Q: What does the starting design look like, and how does it sit on its target?

The target, an isochorismatase-like domain-containing protein from Peptoniphilaceae: MDISKSALILIDLQNGVTAVELNPHKAIQIIEKANHLINKFREENGFIVFVRTAFIDNKDILPADKKLRSLSDVKESFDQIDNRLSIRQNDYIVTKRGFSAFFGTDLDLELRRHGIENLVFAGVSTHIGIDTSAKDGYQLNYNIYFIEDAISAPKEKQHEFIVKEIFPLYGKVIKTEDLILD

The starting binder: DDDDELEAEEDAELTEAFDKASYLQSLYYFTGNQDPEDKAYIDELFDRVDELLDRREARRAARAARQ

The two are predicted to dock like this:
């Protein structure tokens, strides 16, 4: 994989999400591995994308069969990128208002402008933001890579099912060391 | 055969149940929801998902034993 033609896509490593218990990989482990990946991409002139989810209002909430209580007491810092990540002032940040980092954003435009061919996913959650964003990238003809030891979910079975059964159908599942030691 | 048809039906149910449960779980977290009744409902949906995953694993074990 040519890192100079690759984008590291860091999904939802933001305060509200990294405060949730994650399995099998814990938030601090994911942040540590993400920082190693960030350093590798900076060294080899790869593109780094920080993705966060932030709803503007209730119109961003999709319909559901059961109406869950929608609370407005979300802490002000919820949608801020976790400050343990090695983010810089001019790094590219994508705000998504749904599951996919591509939906209603300029992500595809920016990836094209940087000559990107490969998308390397890390972050949260395996079965939602990662899977949905990666499927959009796949349909847009990007090569898809999942750093499985830098991806996690609220429940281990959510992660294991998607990594073992779904991700291999359209991408390559690798570990942080496979990319760092390359 | 009947085993193939049952497997296809349960795999379809698994996919639908997983997607529904996952969507509601995502909504729960991203809206800052802390209602224990909503959490219990989502956990119940994942209990069904877990049951379907266990049935799928049991079918695979039974097939392997016949070979």
């Amino acid at each position: 994989m040519d890192i100079s033609k690759s984008a590291l896509i860091l999904i939802d490593l933001q305060n509200g999400v990294t405060a949730v218990e994650l399995n099998p990989h814990k938030a601090i482990q994911i942040i540590e591995k993400a920082n190693h990946l960030i350093n590798k991409f900076r060294e080899e002139n790869g593109f780094i994308v920080f993705v966060r989810t932030a709803f503007i209002d209730n119109k961003d909430i999709l319909p559901a069969d059961k109406k869950l209580r929608s609370l407005s007491d979300v802490k002000e810092s919820f949608d801020q990128i976790d400050n343990r990540l090695s983010i810089r002032q001019n790094d590219y940040i994508v705000t998504k208002r749904g599951f996919s980092a591509f939906f209603g954003t300029d992500l595809d435009l920016e990836l094209r402008r940087h000559g990107i061919e490969n998308l390397v996913f890390a972050g949260v959650s395996t079965h939602i933001g990662i899977d949905t964003s990666a499927k959009d990238g796949y349909q847009l003809n990007y090569n898809i890579y999942f750093i499985e030891d830098a991806i996690s979910a609220p429940k281990e079975k959510q992660h294991e099912f998607i990594v073992k059964e779904i991700f291999p159908l359209y991408g390559k599942v690798i570990k942080t060391e496979d990319l760092i030691l390359d | 055969d009947d085993d193939d048809e049952l497997e296809a039906e349960e795999d379809a149910e698994l996919t639908e149940a997983f997607d529904k449960a996952s969507y509601l779980q995502s909504l729960y977290y991203f809206t800052g929801n802390q209602d224990p009744e909503d959490k219990a409902y989502i956990d119940e949906l994942f209990d069904r998902v877990d049951e379907l995953l266990d049935r799928r694993e049991a079918r695979r074990a039974a097939r392997a034993a016949r070979q």

A: It is a 67-residue minibinder with two helices joined by a loop, and it has no reliable placement on the target. Every structure and binding outcome here is computed, not measured. Each step edits the best design so far, called the template.

Q: Do F18L and Y23F in the first helix, with R60Y in the second, help or harm binding?

A: They are predicted to harm it. Two aromatic side chains are trimmed and a positive charge is removed, but the binder is still not reliably placed, so contacts offer no explanation.

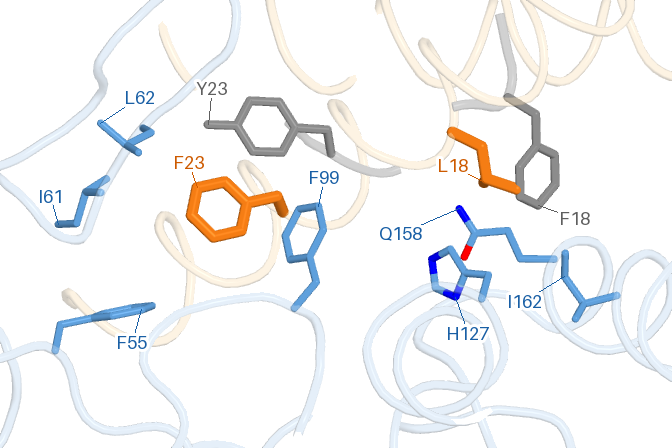
Binder edits Y23F and F18L near target F99, H127 and I162, with old side chains gray, new ones orange and target residues blue. Each close-up shows one of several predicted models, with close polar atoms joined by dashes; some don't hold up in repeat predictions, and the text doesn't count them.

Q: Would D43Q and D50E, both in the second helix, help or hurt?

A: Hurt, by prediction. One acid becomes neutral and the other longer, yet the pose remains uncertain and the cause unclear. The starting design stays the template.

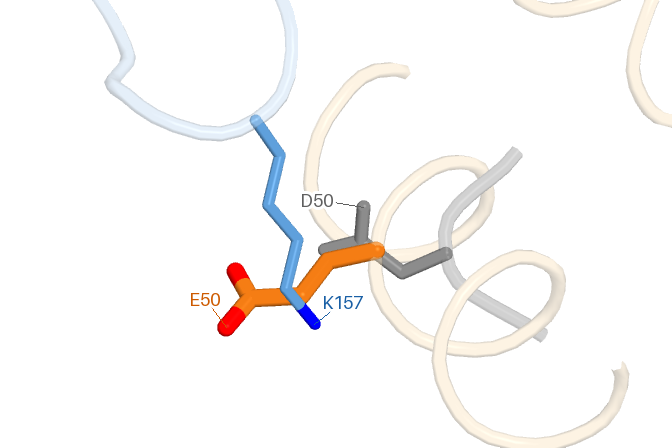
Binder edit D50E with target K157.

Q: In the model, do Y23Q and Y29I in the first helix tighten or loosen the complex?

A: They tighten it, and both are kept. The binder now has a credible pose, with Q23 against target F99 and I29 grazing target V17, V20, F78 and P154. Shedding bulky rings may let the helix settle, though neither edit can be credited alone.

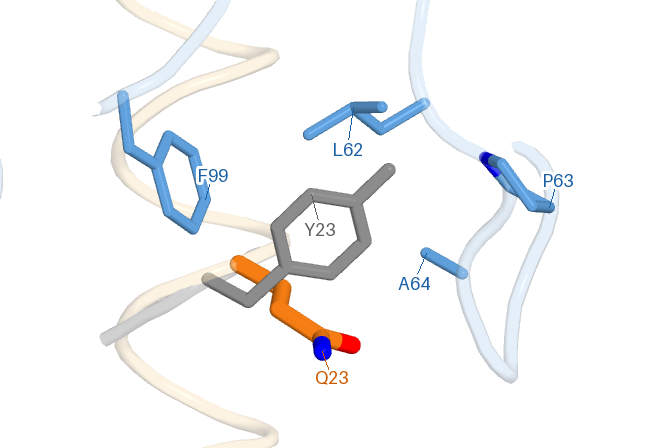
Binder edit Y23Q with target L62, P63, A64 and F99.

Q: Would a variant with L24Y in the first helix and F46W in the second be preferred?

A: No, the template is predicted to bind better. Y24 keeps the leucine's contacts with target A64, K66 and L68, adding hydrogen bonds to D65 and the K66 backbone. W46 reaches target H127 as well as K155 and Q158. Elsewhere, binder R60 gains a salt bridge to target E165, but D43 loses one to target K155 and G32 loses its hydrogen bond to target S72. The bigger rings may shift the fit.

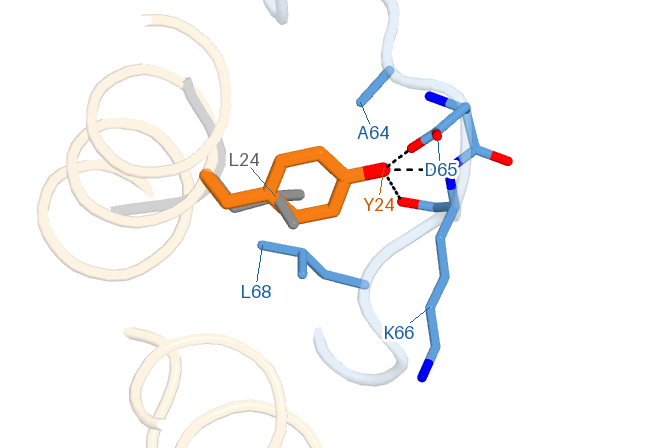
Binder edit L24Y with target A64, D65, K66 and L68.

Q: Does Q25Y in the first helix, with N33D and D35F in the loop, gain or lose affinity?

A: Predicted affinity drops sharply, and the pose becomes unreliable. In the template, Q25 hydrogen-bonds to target H127 and Q158, N33 bonds to the backbone of target S70, and D35 rests against that serine. A tyrosine may be too large to replace the glutamine, but the loop edits could be equally responsible.

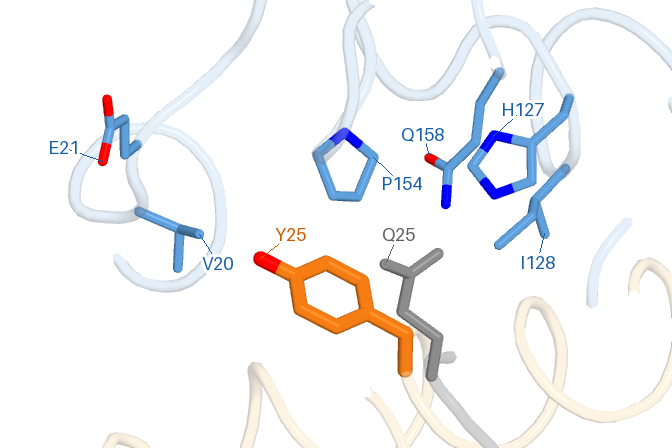
Binder edit Q25Y with target H127, I128, P154 and Q158.

Q: How do D11F, T15L and F30L, all in the first helix, alter recognition?

A: Predicted recognition improves, giving a new template. D11 and T15 have no lasting contact, whereas F11 and L15 both meet target F161. L30 keeps target T53 and F55 but gives up the phenylalanine's contacts with D12 and V17. Covering the F161 ring with nonpolar groups is a plausible benefit, as is less bulk at 30.

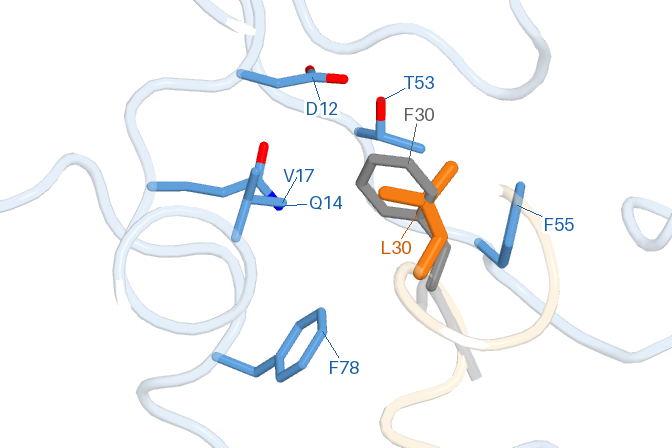
Binder edit F30L with target D12, V17, T53 and F55.

Q: Do L24K and L27A in the first helix, plus N33Y in the loop, help or harm?

A: Harm, in the prediction. K24 bonds to the target A64 backbone and pairs with D65, but leaves L68, while binder K20 loses its own bridge to D65. A27 touches target D65 and L68 instead of I61 and L62. Y33 trades a hydrogen bond to target S70 for contact with L68 and R69. The new salt bridge probably just replaces the old one, while hydrophobic cover is lost.

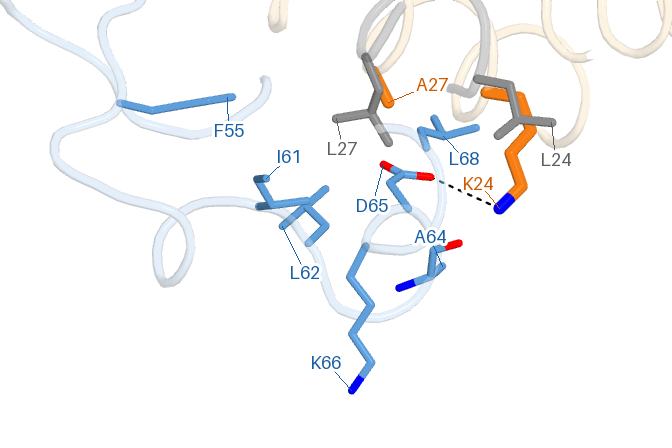
Binder edits L24K and L27A with target I61, L62, A64, D65 and L68.

Q: Would S22I, I29Y and L30Y in the first helix help or hurt?

A: They are expected to hurt badly, leaving no dependable pose. The template has S22 against target I128, I29 against V20, and L30 against T53 and F55. All the replacements are larger, which suggests crowding on this face of the helix.

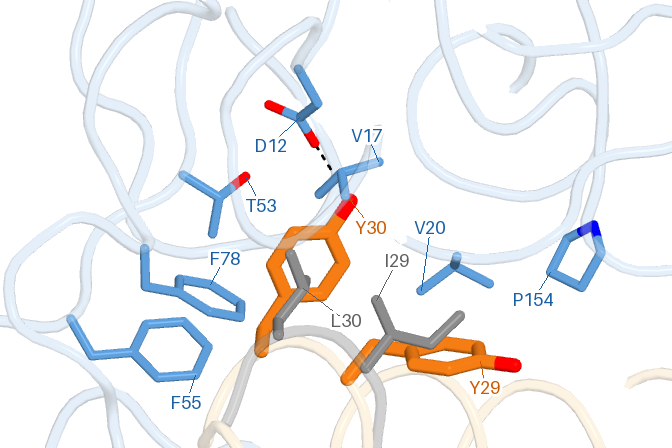
Binder edits L30Y and I29Y with target V20, T53 and F55.

Q: Does L27I, in the first helix, tighten or loosen the modelled complex?

A: Neither, really, so the leucine stays. Isoleucine keeps target I61 and exchanges L62 for L68. Either shape of hydrophobic side chain seems acceptable beside this target loop.

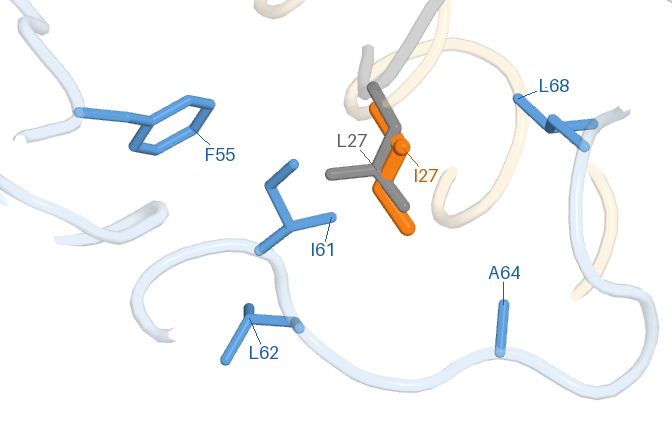
Binder edit L27I with target I61, L62 and L68.

Q: Would S26G, in the same helix, be preferred over the template?

A: Yes, it is predicted to bind far better and is carried forward. Serine presses against target F99 and I128, while glycine only brushes them. Binder L30 gains contact with F99, and S22 eases off I128. Glycine usually costs helix stability, but this edit stands alone, so the likely reading is that removing the side chain lets the helix seat better.

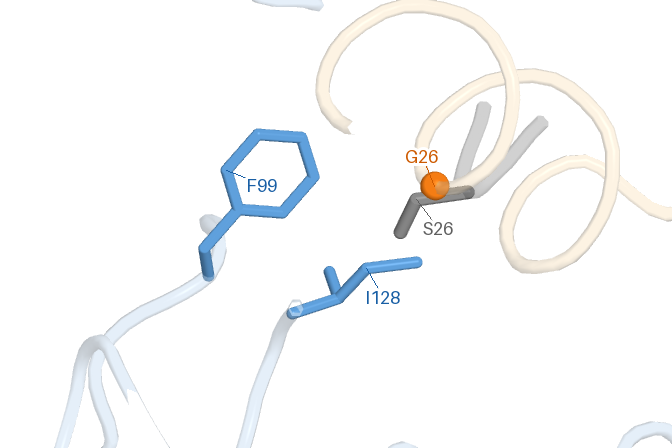
Binder edit S26G with target F99 and I128.

Q: Does S22F in the first helix, with D35E in the loop, gain or lose affinity?

A: It loses a great deal of predicted affinity. S22 just skims target H127 and I128, whereas F22 lies against F99. E35 bonds to target S70, abandoning the aspartate's salt bridge with R69, and binder K20 loses its bridge to target D65. The ring may prop the helix away, though the lost charge pairs could matter too.

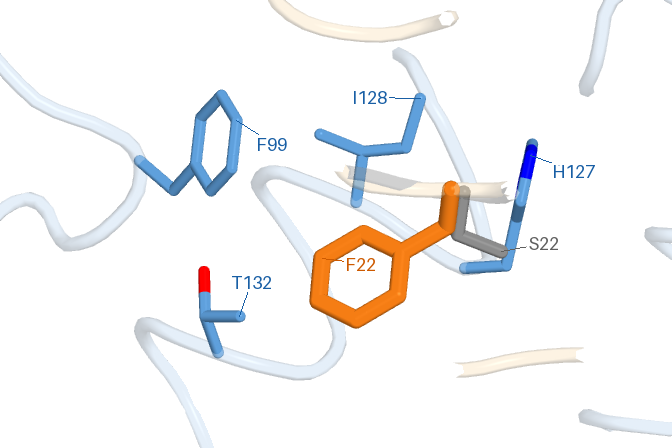
Binder edit S22F with target F99, H127 and I128.

Q: How do F18V in the first helix and Y41R in the second alter recognition?

A: It worsens in the model. F18 spans target H127, Q158, F161 and I162, but valine reaches only F161. R41 replaces ring packing on target K66 with a hydrogen bond to the K67 backbone. Binder Q25 also loses its bond to target Q158, which S22 picks up. Losing either ring's broad contact could explain the decline.

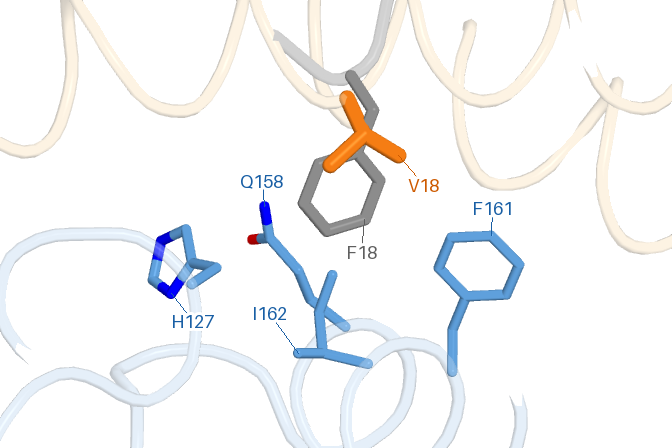
Binder edit F18V with target H127, Q158, F161 and I162.

Q: Do S22A and L24Y in the first helix, with Y41F in the second, help or harm?

A: Neither, by prediction, and the template stands. A22 skims the target as serine does, and F41 still rests on target K66. Y24 adds K66 packing and hydrogen bonds to the target's D65 and K66 backbone. Binder K20 and D35 lose their salt bridges, perhaps cancelling that benefit.

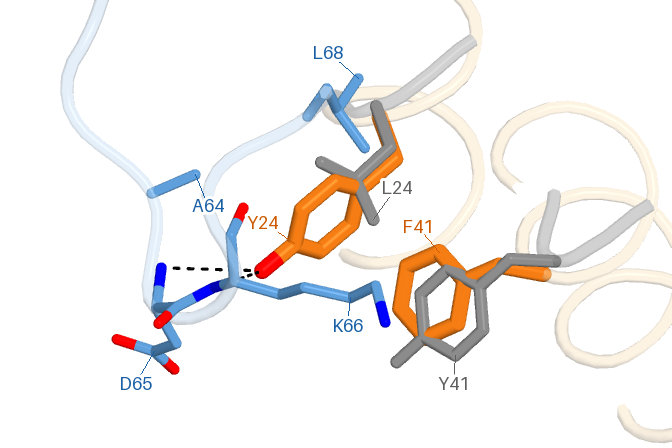
Binder edits L24Y and Y41F with target A64, D65, K66 and L68.

Q: Would L6I and L24Y in the first helix, with D50E in the second, help or hurt?

A: Predicted binding is about the same, so none is kept. Position 6 has no lasting contact either way. Y24 again bonds to the target loop, and E50 lies against target K157, which aspartate only grazes. Binder N33 loses its hydrogen bond to target S70, and the added contacts bring no clear advantage.

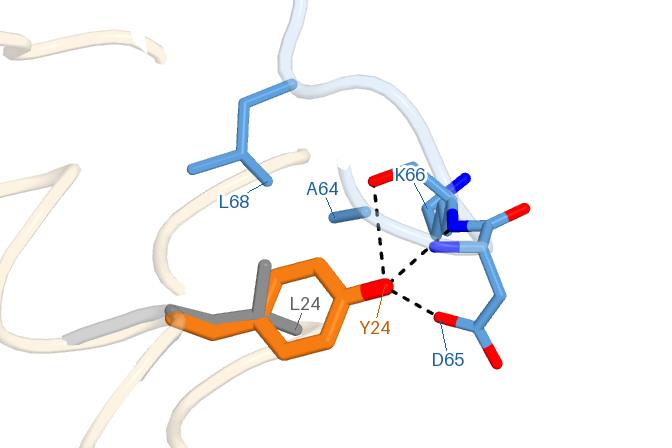
Binder edit L24Y with target A64, D65, K66 and L68.

Q: Does L24Y, with Y41F and L53M in the second helix, tighten or loosen the complex?

A: The modelled complex tightens, and all three edits join the template. Y24 adds its K66 packing and backbone bonds, F41 stays on target K66, and M53 takes over the leucine's contact with target F161. Flexible methionine may fit that ring better, since L24Y and Y41F bring no gain alongside S22A. But L53M is not isolated, and the contacts alone don't explain the difference.

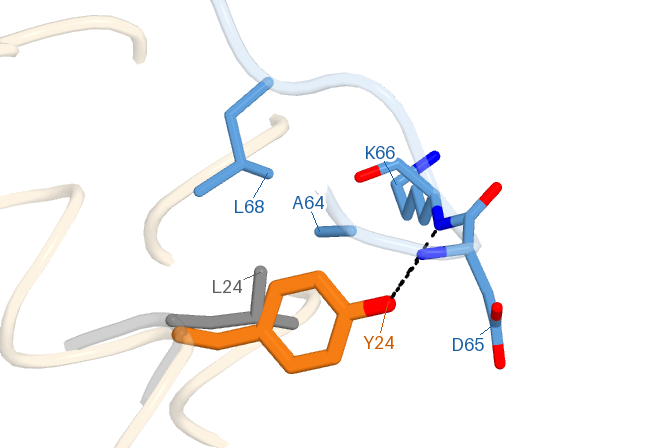
Binder edit L24Y with target A64, D65, K66 and L68.

Q: Would Y24F in the first helix, with D54E in the second, be preferred?

A: No, neither design is predicted to bind better, so the template stays. F24 keeps target A64, K66 and L68 but loses the backbone hydrogen bonds, suggesting the hydroxyl adds little. E54 preserves the salt bridge to target K157.

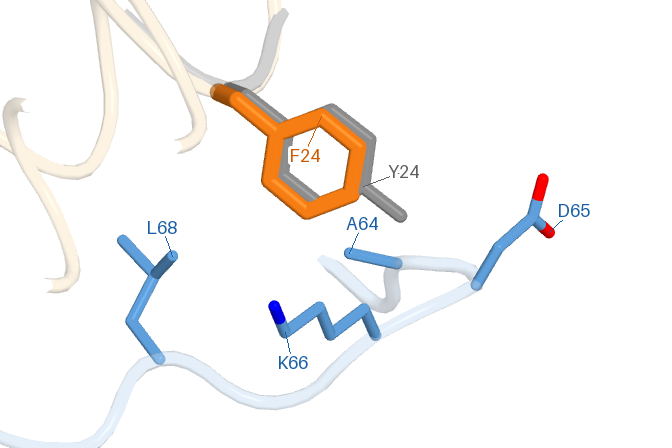
Binder edit Y24F with target A64, D65, K66 and L68.

Q: Does E16R, in the first helix, gain or lose affinity?

A: Neither; predicted affinity is conserved and the edit is dropped. Position 16 has no lasting target contact with either charge, which probably explains the indifference.

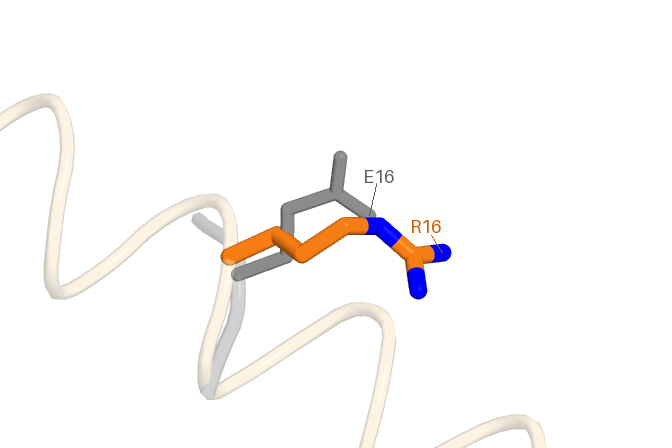
Binder edit E16R, with no target residue near enough to draw.

Q: Which design comes out best?

A: The one carrying D11F, T15L, Y23Q, L24Y, S26G, Y29I, F30L, Y41F and L53M. It has a confidently modelled interface and is predicted to bind far better than the start.

Its sequence: DDDDELEAEEFAELLEAFDKASQYQGLYILTGNQDPEDKAFIDELFDRVDELMDRREARRAARAARQ

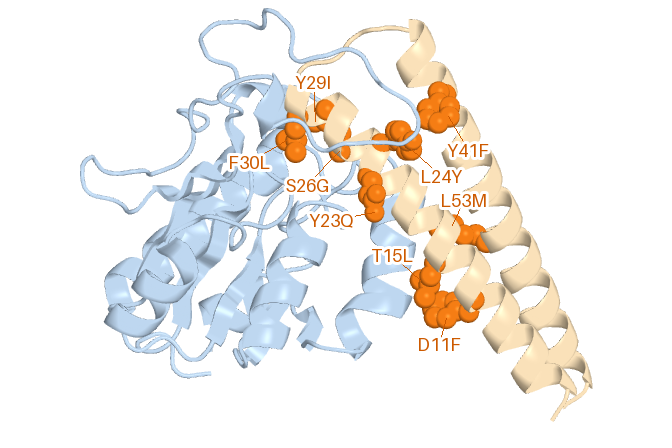
The whole final complex, with the target pale blue, the binder pale orange and side chains that differ from the start as orange spheres.

Q: What does this target want from a binder?

A: The predictions favor a nonpolar cluster around target F161, made by binder F11, L14, L15, F18 and M53, with F18 also reaching H127, Q158 and I162. Further along, they favor glycine at 26 facing target F99 and I128, serine or alanine at 22, and medium hydrophobic side chains at 27, 29 and 30. Binder Q23, L27 and L30 share target F99, while T31 covers F55, I61 and L71. Rings at 24 and 41 suit the target loop around K66, apparently without needing hydroxyls.

Polar contacts complete the modelled interface: binder Q25 bonds to target H127 and Q158, and binder K20, D54 and R56 pair with target D65, K157 and E165, respectively.

The predictions disfavor designs with more bulk at 22, 25, 29 or 30, smaller side chains at 18 or 27, or positive charges at 24 or 41. These warnings come from combined edits, so they are less certain than the preference for glycine at 26.